# Mutating an antibody Fv against a lipocalin-like protein

The target is a lipocalin-like domain-containing protein from Aequorivita.

Target sequence: MRDILIATNWKVASYIDSGVDETGDYNGYTVDFKVNDQVTATNGSNTNNGSWLVNGSGNELTLNFTGVPFNEFNDDWDIVSVLPTRIELRDVSGGGGGTDILIFEKI

Starting Fv, with heavy (H:) and light (L:) chains each numbered sequentially: VH: QVQLVQSGAEVKKPGSSVKVSCKASGGTDDFLNIGWVRQAPGQGLEWMGVIYSYNGGTDYPQRFQGRVTITADESTATAYMELRSLRSDDTAVYYCARPPRGRYKYRSYEYWGQGTLVTVSS VL: DIQMTQSPSSLSASVGDRVTITCRASDMIYQFLNWYQHKPGEAPKLLIYSAAFLHTGVPSRFSGSGSGTDFTLTINNLQPEDFATYYCQQDKKGLISFGGGTKVEIK

Predicted complex (target, then binder):
Amino acid sequence: MRDILIATNWKVASYIDSGVDETGDYNGYTVDFKVNDQVTATNGSNTNNGSWLVNGSGNELTLNFTGVPFNEFNDDWDIVSVLPTRIELRDVSGGGGGTDILIFEKI
Amino acid sequence: QVQLVQSGAEVKKPGSSVKVSCKASGGTDDFLNIGWVRQAPGQGLEWMGVIYSYNGGTDYPQRFQGRVTITADESTATAYMELRSLRSDDTAVYYCARPPRGRYKYRSYEYWGQGTLVTVSS
Amino acid sequence: DIQMTQSPSSLSASVGDRVTITCRASDMIYQFLNWYQHKPGEAPKLLIYSAAFLHTGVPSRFSGSGSGTDFTLTINNLQPEDFATYYCQQDKKGLISFGGGTKVEIK
Repeated sequence: MRDILIATNWKVASYIDSGVDETGDYNGYTVDFKVNDQVTATNGSNTNNGSWLVNGSGNELTLNFTGVPFNEFNDDWDIVSVLPTRIELRDVSGGGGGTDILIFEKI
Repeated sequence: QVQLVQSGAEVKKPGSSVKVSCKASGGTDDFLNIGWVRQAPGQGLEWMGVIYSYNGGTDYPQRFQGRVTITADESTATAYMELRSLRSDDTAVYYCARPPRGRYKYRSYEYWGQGTLVTVSS
Repeated sequence: DIQMTQSPSSLSASVGDRVTITCRASDMIYQFLNWYQHKPGEAPKLLIYSAAFLHTGVPSRFSGSGSGTDFTLTINNLQPEDFATYYCQQDKKGLISFGGGTKVEIK
């Protein structure tokens, strides 16, 4: 998991917030997961900094950004799939229909 | 601009039920997630649950599980909250509320109905 | 379920004062905290979203701070229209909960 995230830069391919498609707010951003557990997201004009952690069992990715718009991703995400080209995350807290989807794709 | 208009005040007996309506007007394309919040006299705000527009799913806090049902009619942009087995401590003002859409990514309640007083007395 | 503990439950202050209200979450909520003002006979009004961002039309004398579990609402230069009850509310994905409220009274 960590090696795949660190190896390349990523774009936000999808962000669904309780059924609402908010992907467009992340257009043009490059996301860079670093070996020092720092993450950056930049579009050349705005840069968001944060931290990332894959838990010991490898089934959760925690994101913690300090800036807008990437602080919307702050959570402990369930890892649905990990490919060298695509990472799919879900947040299933809430139960009734509050599932969020976050997908990164390799640039 | 989004406005939420609720049904009028009701007086109910213990053991009965109440159903409060909440109609979204001014922004009918924006009939989205509708939450319900009540305030009993001398008490704080209490969240009662939400209906999600995209799948019709609901979430309720445990204290209201089995007593509250939230529904929606998308064709009329109207949500409903039904509270059953009423007790005197269910006397409260009931509000519907909606989070922002699009650029407001936070699940804050930006728009509120005017409130519906429900009085439960013998 | 995330419990929100708000303090104080009430306070008395004079016009022109600075007042501080605190809110503590029972679990990590990152920046997903909102503040509301509520006056008798009116619907609640959103003041602050995402811990620190002023909602449209809210005077700049209101400010919010904090992240994680500990949050603060500050009112500088208290005005006569600021006498109300203030509520924090967490909206970390899933079930919503409110703090118990802080009633701000004028001396």

All structures and binding effects here are computed, and would need experiments to confirm them.

## Round 1

The starting template receives H:tyrosine 52 to serine and L:lysine 92 to tyrosine. H:Tyr52 lies against target Gly96, Gly97 and Gly98, while L:Lys92 forms a salt bridge with target Asp75.

Predicted affinity decreases sharply. No reliable complex emerges, perhaps because both a ring covering exposed backbone and a charge pair are gone.

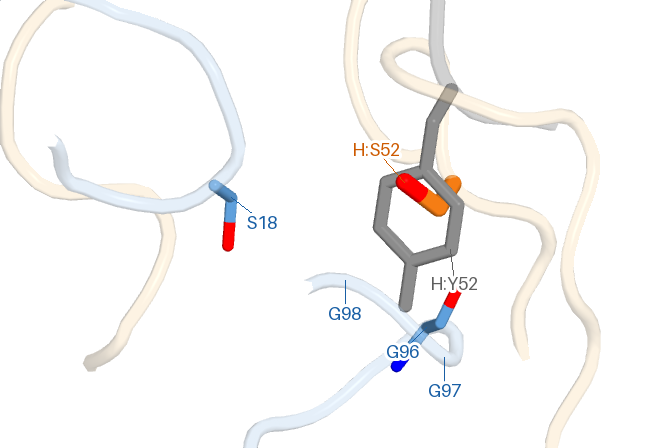
H:tyrosine 52 to serine, with the old side chain gray, the new one orange, and target Ser18 and Gly96 to Gly98 blue. Dashes in these pictures mark polar contacts in a single prediction; some don't hold up in repeat predictions, and the text doesn't count them.

## Round 2

The mutations are H:glycine 57 to arginine and L:lysine 92 to valine. The glycine grazes target Gly96, and the lysine pairs with target Asp75.

The pair is predicted to be strongly deleterious, and the binding mode is uncertain. Valine cannot keep the salt bridge, and arginine may crowd the target's glycine-rich loop.

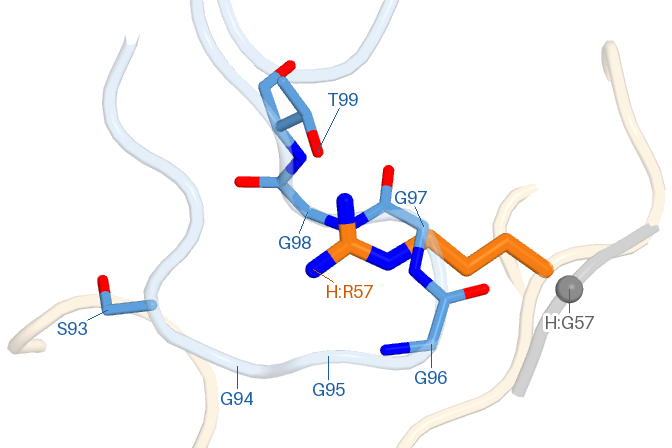
H:glycine 57 to arginine, overlaid on the template's pose beside target Ser93 to Thr99.

## Round 3

L:glycine 94 to leucine alters a CDR-L3 residue that only brushes target Ser93 and Gly94.

Predicted affinity increases, and this design becomes the template. Leucine nestles against target Ser18, Gly98 and Thr99, probably filling space that glycine leaves empty. Elsewhere, H:Arg103 reaches target Pro69, and H:Lys105 gains hydrogen bonds to target Tyr15 and the Glu72 backbone. L:Phe53 loses its packing with target Val68, and L:Lys93 its salt bridge to target Asp100.

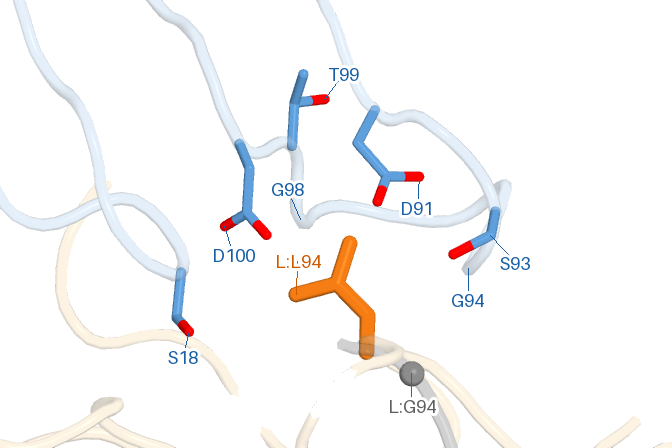
L:glycine 94 to leucine, near target Ser18, Ser93, Gly98 and Thr99.

## Round 4

H:asparagine 33 to aspartate accompanies H:arginine 107 to lysine. The asparagine hydrogen-bonds to the backbone of target Ser18. The arginine bonds to that serine too, and forms salt bridges with target Asp17 and Asp100.

A large decrease in predicted affinity follows. Neither replacement holds a stable contact, and H:Tyr52 slips off target Ser18 and Gly98. Lysine may lack the broad head needed to span the acids, while aspartate's side chain cannot donate a hydrogen bond.

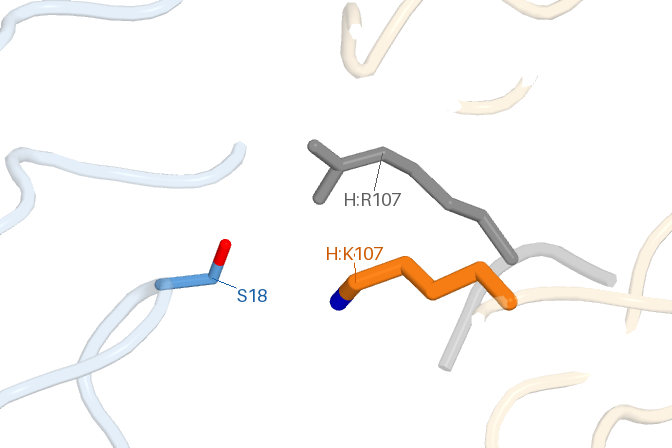
H:arginine 107 to lysine near target Ser18, with the template overlaid on the new pose.

## Round 5

L:lysine 93 to threonine shortens a side chain resting on target Ser93.

The mutation is predicted to be roughly neutral, and the template keeps lysine. Threonine hardly reaches the serine, suggesting that neither this contact nor the charge contributes much here.

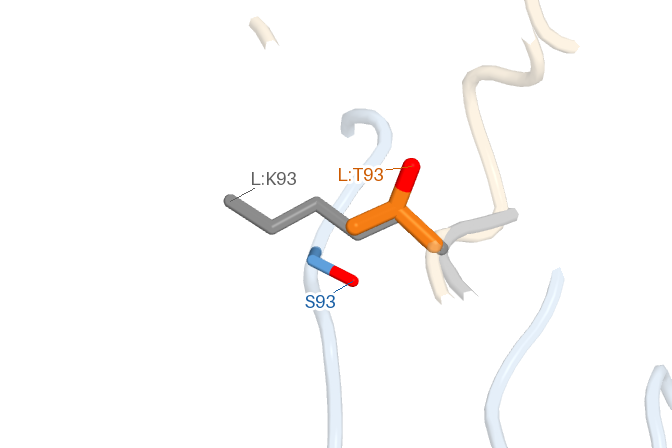
L:lysine 93 to threonine, beside target Ser93.

## Round 6

This round combines H:aspartate 59 to glutamine with L:leucine 95 to tyrosine. The aspartate touches target Gly96 and hydrogen-bonds to its backbone; the leucine meets target Gly94.

Predicted affinity decreases steeply, and the Fv cannot be placed reliably. Larger side chains may fit poorly so close to the loop's backbone.

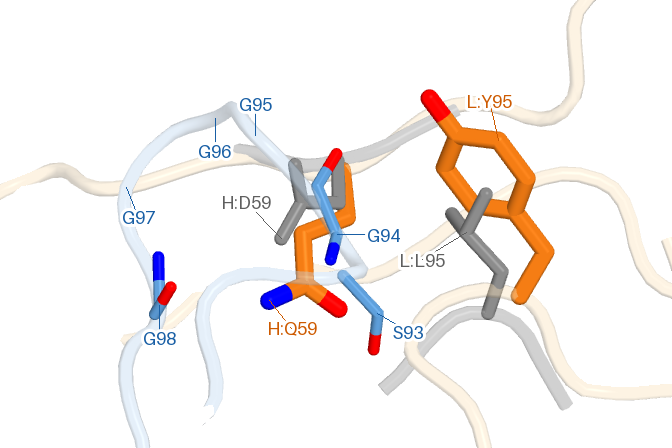
H:aspartate 59 to glutamine and L:leucine 95 to tyrosine, overlaid on the template's pose along target Ser93 to Gly98.

## Round 7

H:tyrosine 52 to aspartate and H:aspartate 59 to serine both alter CDR-H2. The tyrosine covers target Ser18, Gly97 and Gly98, and H:Asp59 bonds to the target Gly96 backbone.

Together they are predicted to be highly deleterious. H:Asp52 makes no lasting contact, and H:Ser59 only skims target Gly96. The loosened hold on this loop probably outweighs gains such as a salt bridge from H:Arg103 to target Glu72.

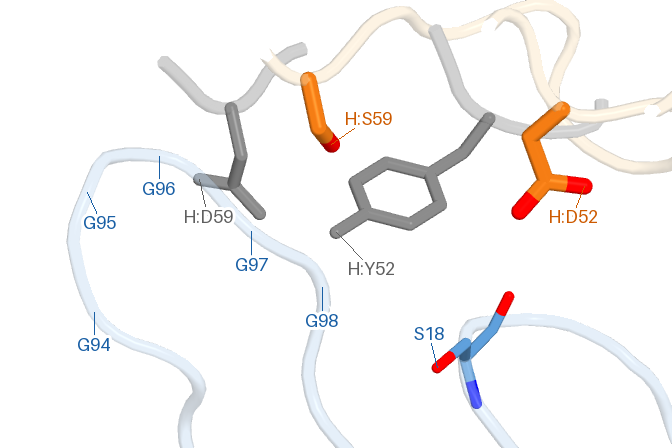
H:tyrosine 52 to aspartate and H:aspartate 59 to serine, with target Ser18 and Gly94 to Gly98.

## Round 8

H:lysine 105 to histidine changes a CDR-H3 residue that lies along target Glu72, hydrogen-bonding to its backbone and to target Tyr15.

Predicted affinity decreases greatly. Histidine makes only glancing contact with target Asp17 and Glu72. Shorter and mostly uncharged, it probably cannot reproduce the bonds made by lysine's tip.

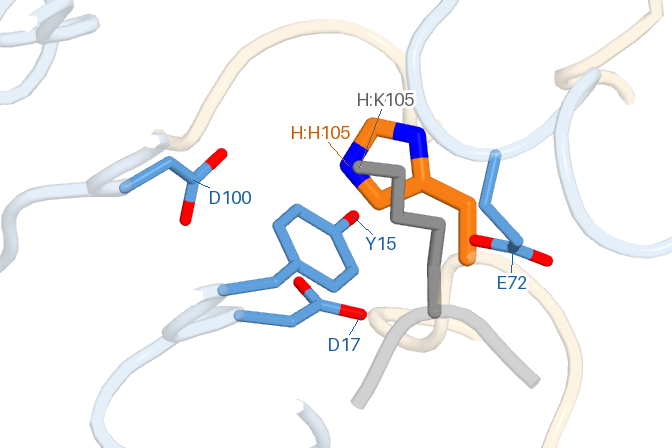
H:lysine 105 to histidine, among target Tyr15, Asp17, Glu72 and Asp100.

## Round 9

H:serine 53 to proline comes with L:lysine 93 to serine. H:Ser53 has no persistent target contact, and L:Lys93 leans on target Ser93.

The combination is predicted to be severely deleterious, leaving no dependable pose. Since L:Lys93 tolerates threonine, proline distorting CDR-H2 is the likelier cause, though it is not tested alone.

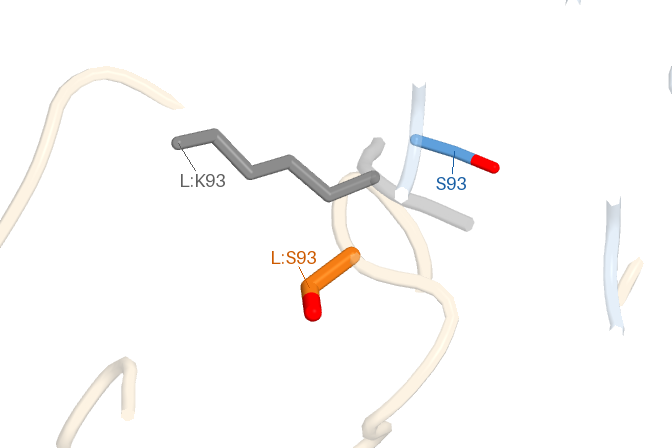
L:lysine 93 to serine, next to target Ser93.

## Round 10

Next are H:asparagine 33 to lysine and H:arginine 103 to glutamate. The asparagine bonds to the target Ser18 backbone, and the arginine rests on target Pro69.

Predicted affinity decreases sharply, with the complex unresolved. Lysine may be too long for the backbone bond, and glutamate may be repelled by the acidic target.

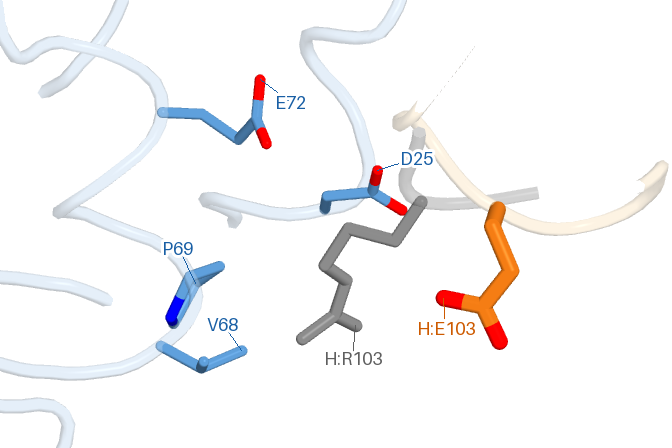
H:arginine 103 to glutamate, near target Asp25, Val68, Pro69 and Glu72.

## Round 11

H:arginine 103 to isoleucine joins H:lysine 105 to leucine. The arginine touches target Pro69, while the lysine bonds to target Tyr15 and Glu72.

These mutations are predicted to be strongly deleterious. No trustworthy pose results, plausibly because hydrocarbon side chains offer neither hydrogen bonds nor complementary charge.

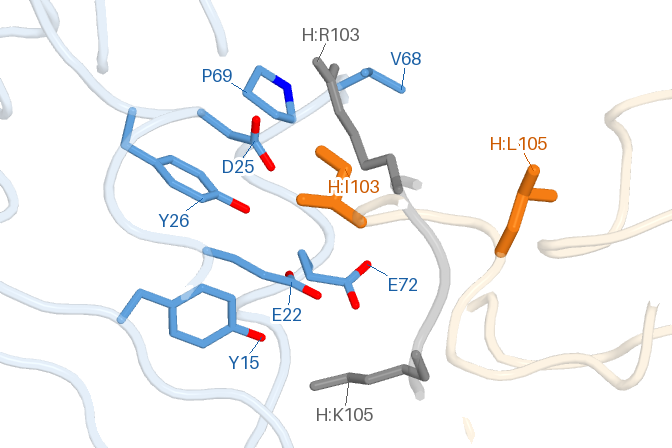
H:arginine 103 to isoleucine and H:lysine 105 to leucine, with target Tyr15, Glu22, Pro69 and Glu72.

## Round 12

The template receives H:tyrosine 104 to phenylalanine and L:lysine 92 to leucine. The tyrosine brushes target Asp17, Glu22 and Glu72; the lysine pairs with target Asp75.

Predicted affinity decreases by a wide margin, and the new contacts are uncertain. As in rounds 1 and 2, losing the salt bridge is a plausible cause, but the accompanying mutation may contribute.

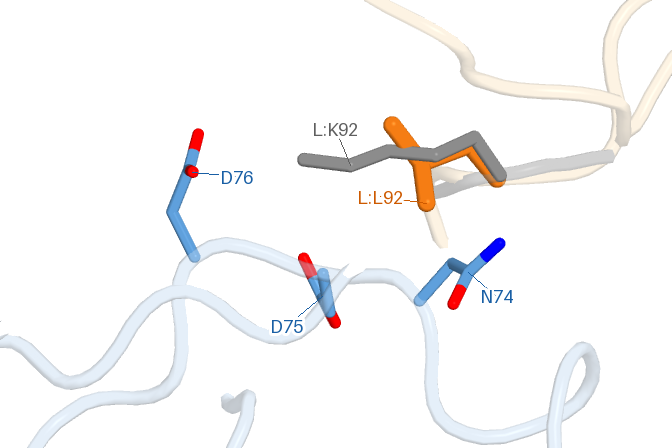
L:lysine 92 to leucine, overlaid on the template's pose by target Asn74, Asp75 and Asp76.

## Round 13

H:tyrosine 104 to arginine is paired with L:leucine 94 to threonine. The tyrosine grazes target Asp17, Glu22 and Glu72, and the leucine sits against target Ser18, Gly98 and Thr99.

The result is predicted to be highly deleterious. H:Arg104 bonds through its backbone to target Asp17 and Glu22 and touches Val20, while L:Thr94 bonds to the target Ser93 backbone. These gains apparently cannot replace the contacts with target Ser18 that L:Leu94, H:Asn33 and H:Tyr52 make in the template.

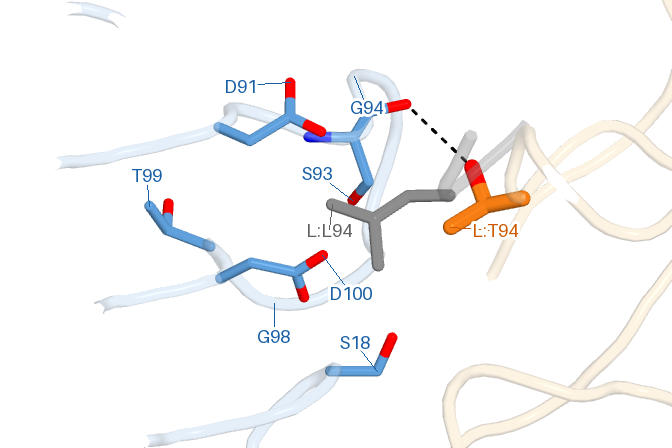
L:leucine 94 to threonine, near target Ser18, Ser93, Gly98 and Thr99.

## Round 14

The mutations are H:asparagine 55 to glutamate and L:phenylalanine 53 to tyrosine. The old residues lightly touch target Gly97 and Val68, respectively.

Predicted affinity decreases steeply. L:Tyr53 settles against target Val68, but H:Glu55 finds no stable partner, and the H:Tyr106 backbone loses its bond to target Asp17. Added negative charge may be unfavorable against this acidic protein.

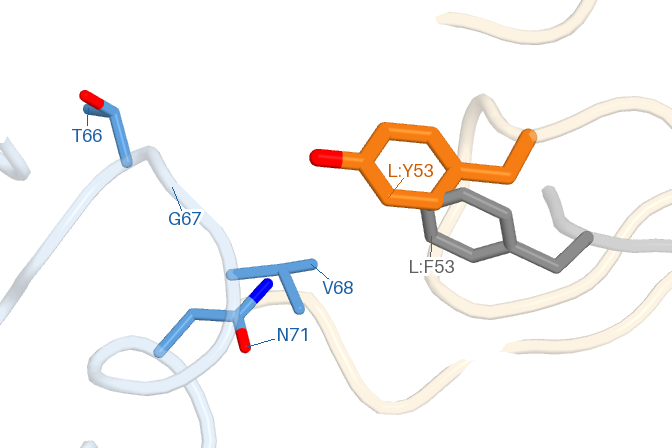
L:phenylalanine 53 to tyrosine, beside target Thr66, Gly67, Val68 and Asn71.

## Round 15

H:tyrosine 54 to serine accompanies L:leucine 94 to arginine. The tyrosine lies on target Gly19, and the leucine on target Ser18, Gly98 and Thr99.

Predicted affinity decreases. H:Ser54 holds no contact, while L:Arg94 hydrogen-bonds to target Ser18 and the Gly97 backbone and pairs with Asp100. It may displace its neighbors, since H:Asn33 loses target Ser18 and H:Tyr52 loses target Gly98.

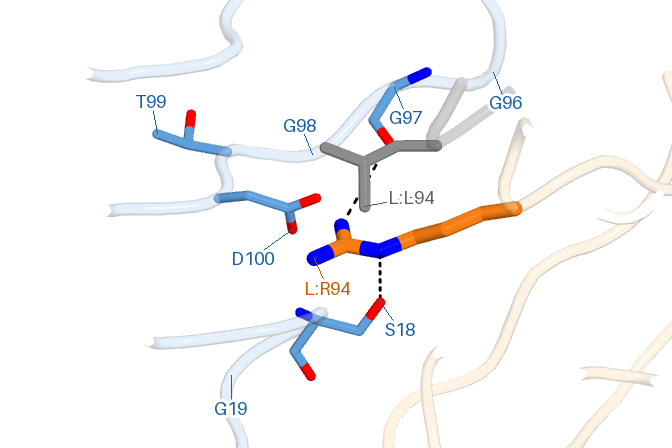
L:leucine 94 to arginine, among target Ser18, Gly97, Gly98 and Asp100.

## Round 16

H:tyrosine 54 to glycine comes with H:arginine 103 to lysine. The old side chains rest on target Gly19 and Pro69, respectively.

The pair is predicted to be beneficial, and both mutations enter the template. H:Gly54 only skims target Gly19, and H:Lys103 keeps the positive charge without a lasting contact. The contacts do not explain the gain, and neither mutation can be credited alone.

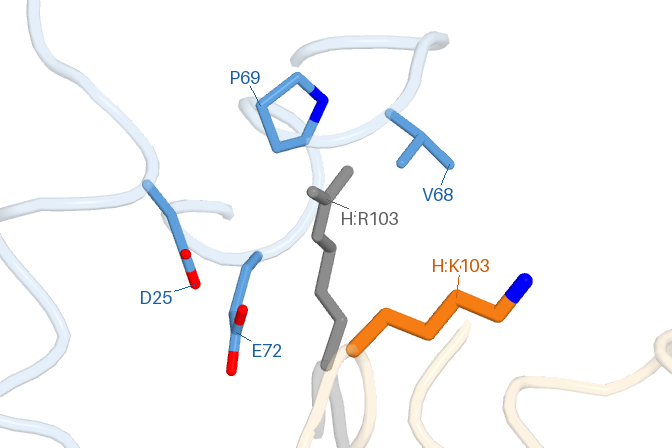
H:arginine 103 to lysine, near target Asp25, Val68, Pro69 and Glu72.

## Round 17

This round tries H:lysine 105 to arginine and L:phenylalanine 32 to methionine. The lysine bonds to target Tyr15 and the Glu72 backbone, and the phenylalanine covers target Glu72 and Asn74.

Predicted affinity decreases greatly, and no convincing complex forms. Arginine's wider head may not fit despite its charge, or flexible methionine may be a poor substitute for a flat ring.

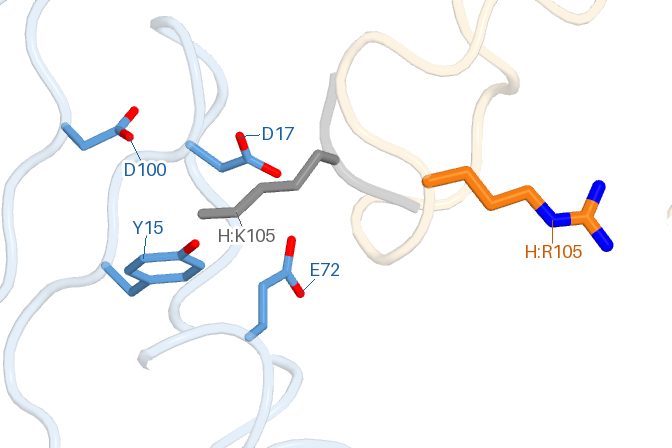
H:lysine 105 to arginine, overlaid on the template's pose with target Tyr15, Asp17, Glu72 and Asp100.

## Round 18

H:asparagine 33 to isoleucine replaces the CDR-H1 residue bonded to the target Ser18 backbone.

The mutation is predicted to be strongly deleterious. Isoleucine makes no stable contact, H:Tyr52 leaves target Ser18 and Gly98, and H:Asp59 loses a bond to the target Gly98 backbone. The small amide probably helps position this whole patch.

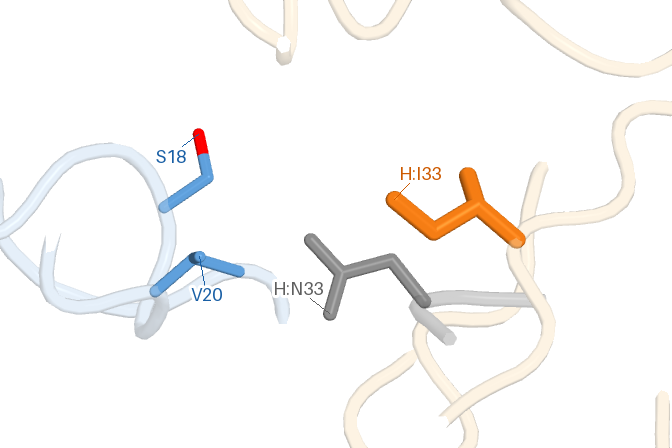
H:asparagine 33 to isoleucine, beside target Ser18 and Val20.

## The final design

The best design is the round 16 template, carrying L:glycine 94 to leucine, H:tyrosine 54 to glycine and H:arginine 103 to lysine. Predicted affinity increases greatly over the start, and the interface is modelled with confidence.

Final sequence: VH: QVQLVQSGAEVKKPGSSVKVSCKASGGTDDFLNIGWVRQAPGQGLEWMGVIYSGNGGTDYPQRFQGRVTITADESTATAYMELRSLRSDDTAVYYCARPPRGKYKYRSYEYWGQGTLVTVSS VL: DIQMTQSPSSLSASVGDRVTITCRASDMIYQFLNWYQHKPGEAPKLLIYSAAFLHTGVPSRFSGSGSGTDFTLTINNLQPEDFATYYCQQDKKLLISFGGGTKVEIK

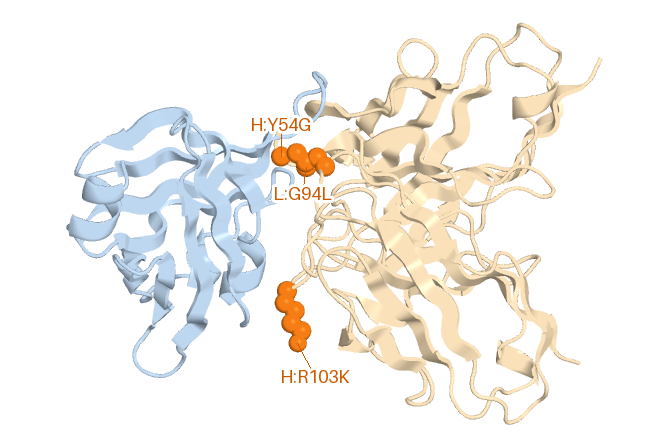
The final complex, with the target pale blue, the binder pale orange and side chains that differ from the start as orange spheres.

## What this target wants

The predictions favor precisely placed positive charges: H:Arg107 at target Asp17 and Asp100, L:Lys92 at target Asp75 and Asp76, and H:Lys105 at target Tyr15 and Glu72. Of these, only H:Lys105 is tested alone.

Around target Ser18 and the glycine-rich loop, they favor a small amide at H:Asn33, a ring at H:Tyr52, a short hydrogen-bond acceptor at H:Asp59 and hydrophobic bulk at L:Leu94. Aromatic L:Tyr30 and L:Phe32 and polar L:Gln31 surround target Asn74, while H:Tyr106 covers target Asp17, Val20 and Glu22, though support for these is mainly structural.

The predictions argue against removing the anchoring charges, adding acidic residues, or trading contacts at target Ser18 for new polar bonds elsewhere. Even swaps between lysine and arginine deserve caution where the side chain makes specific bonds.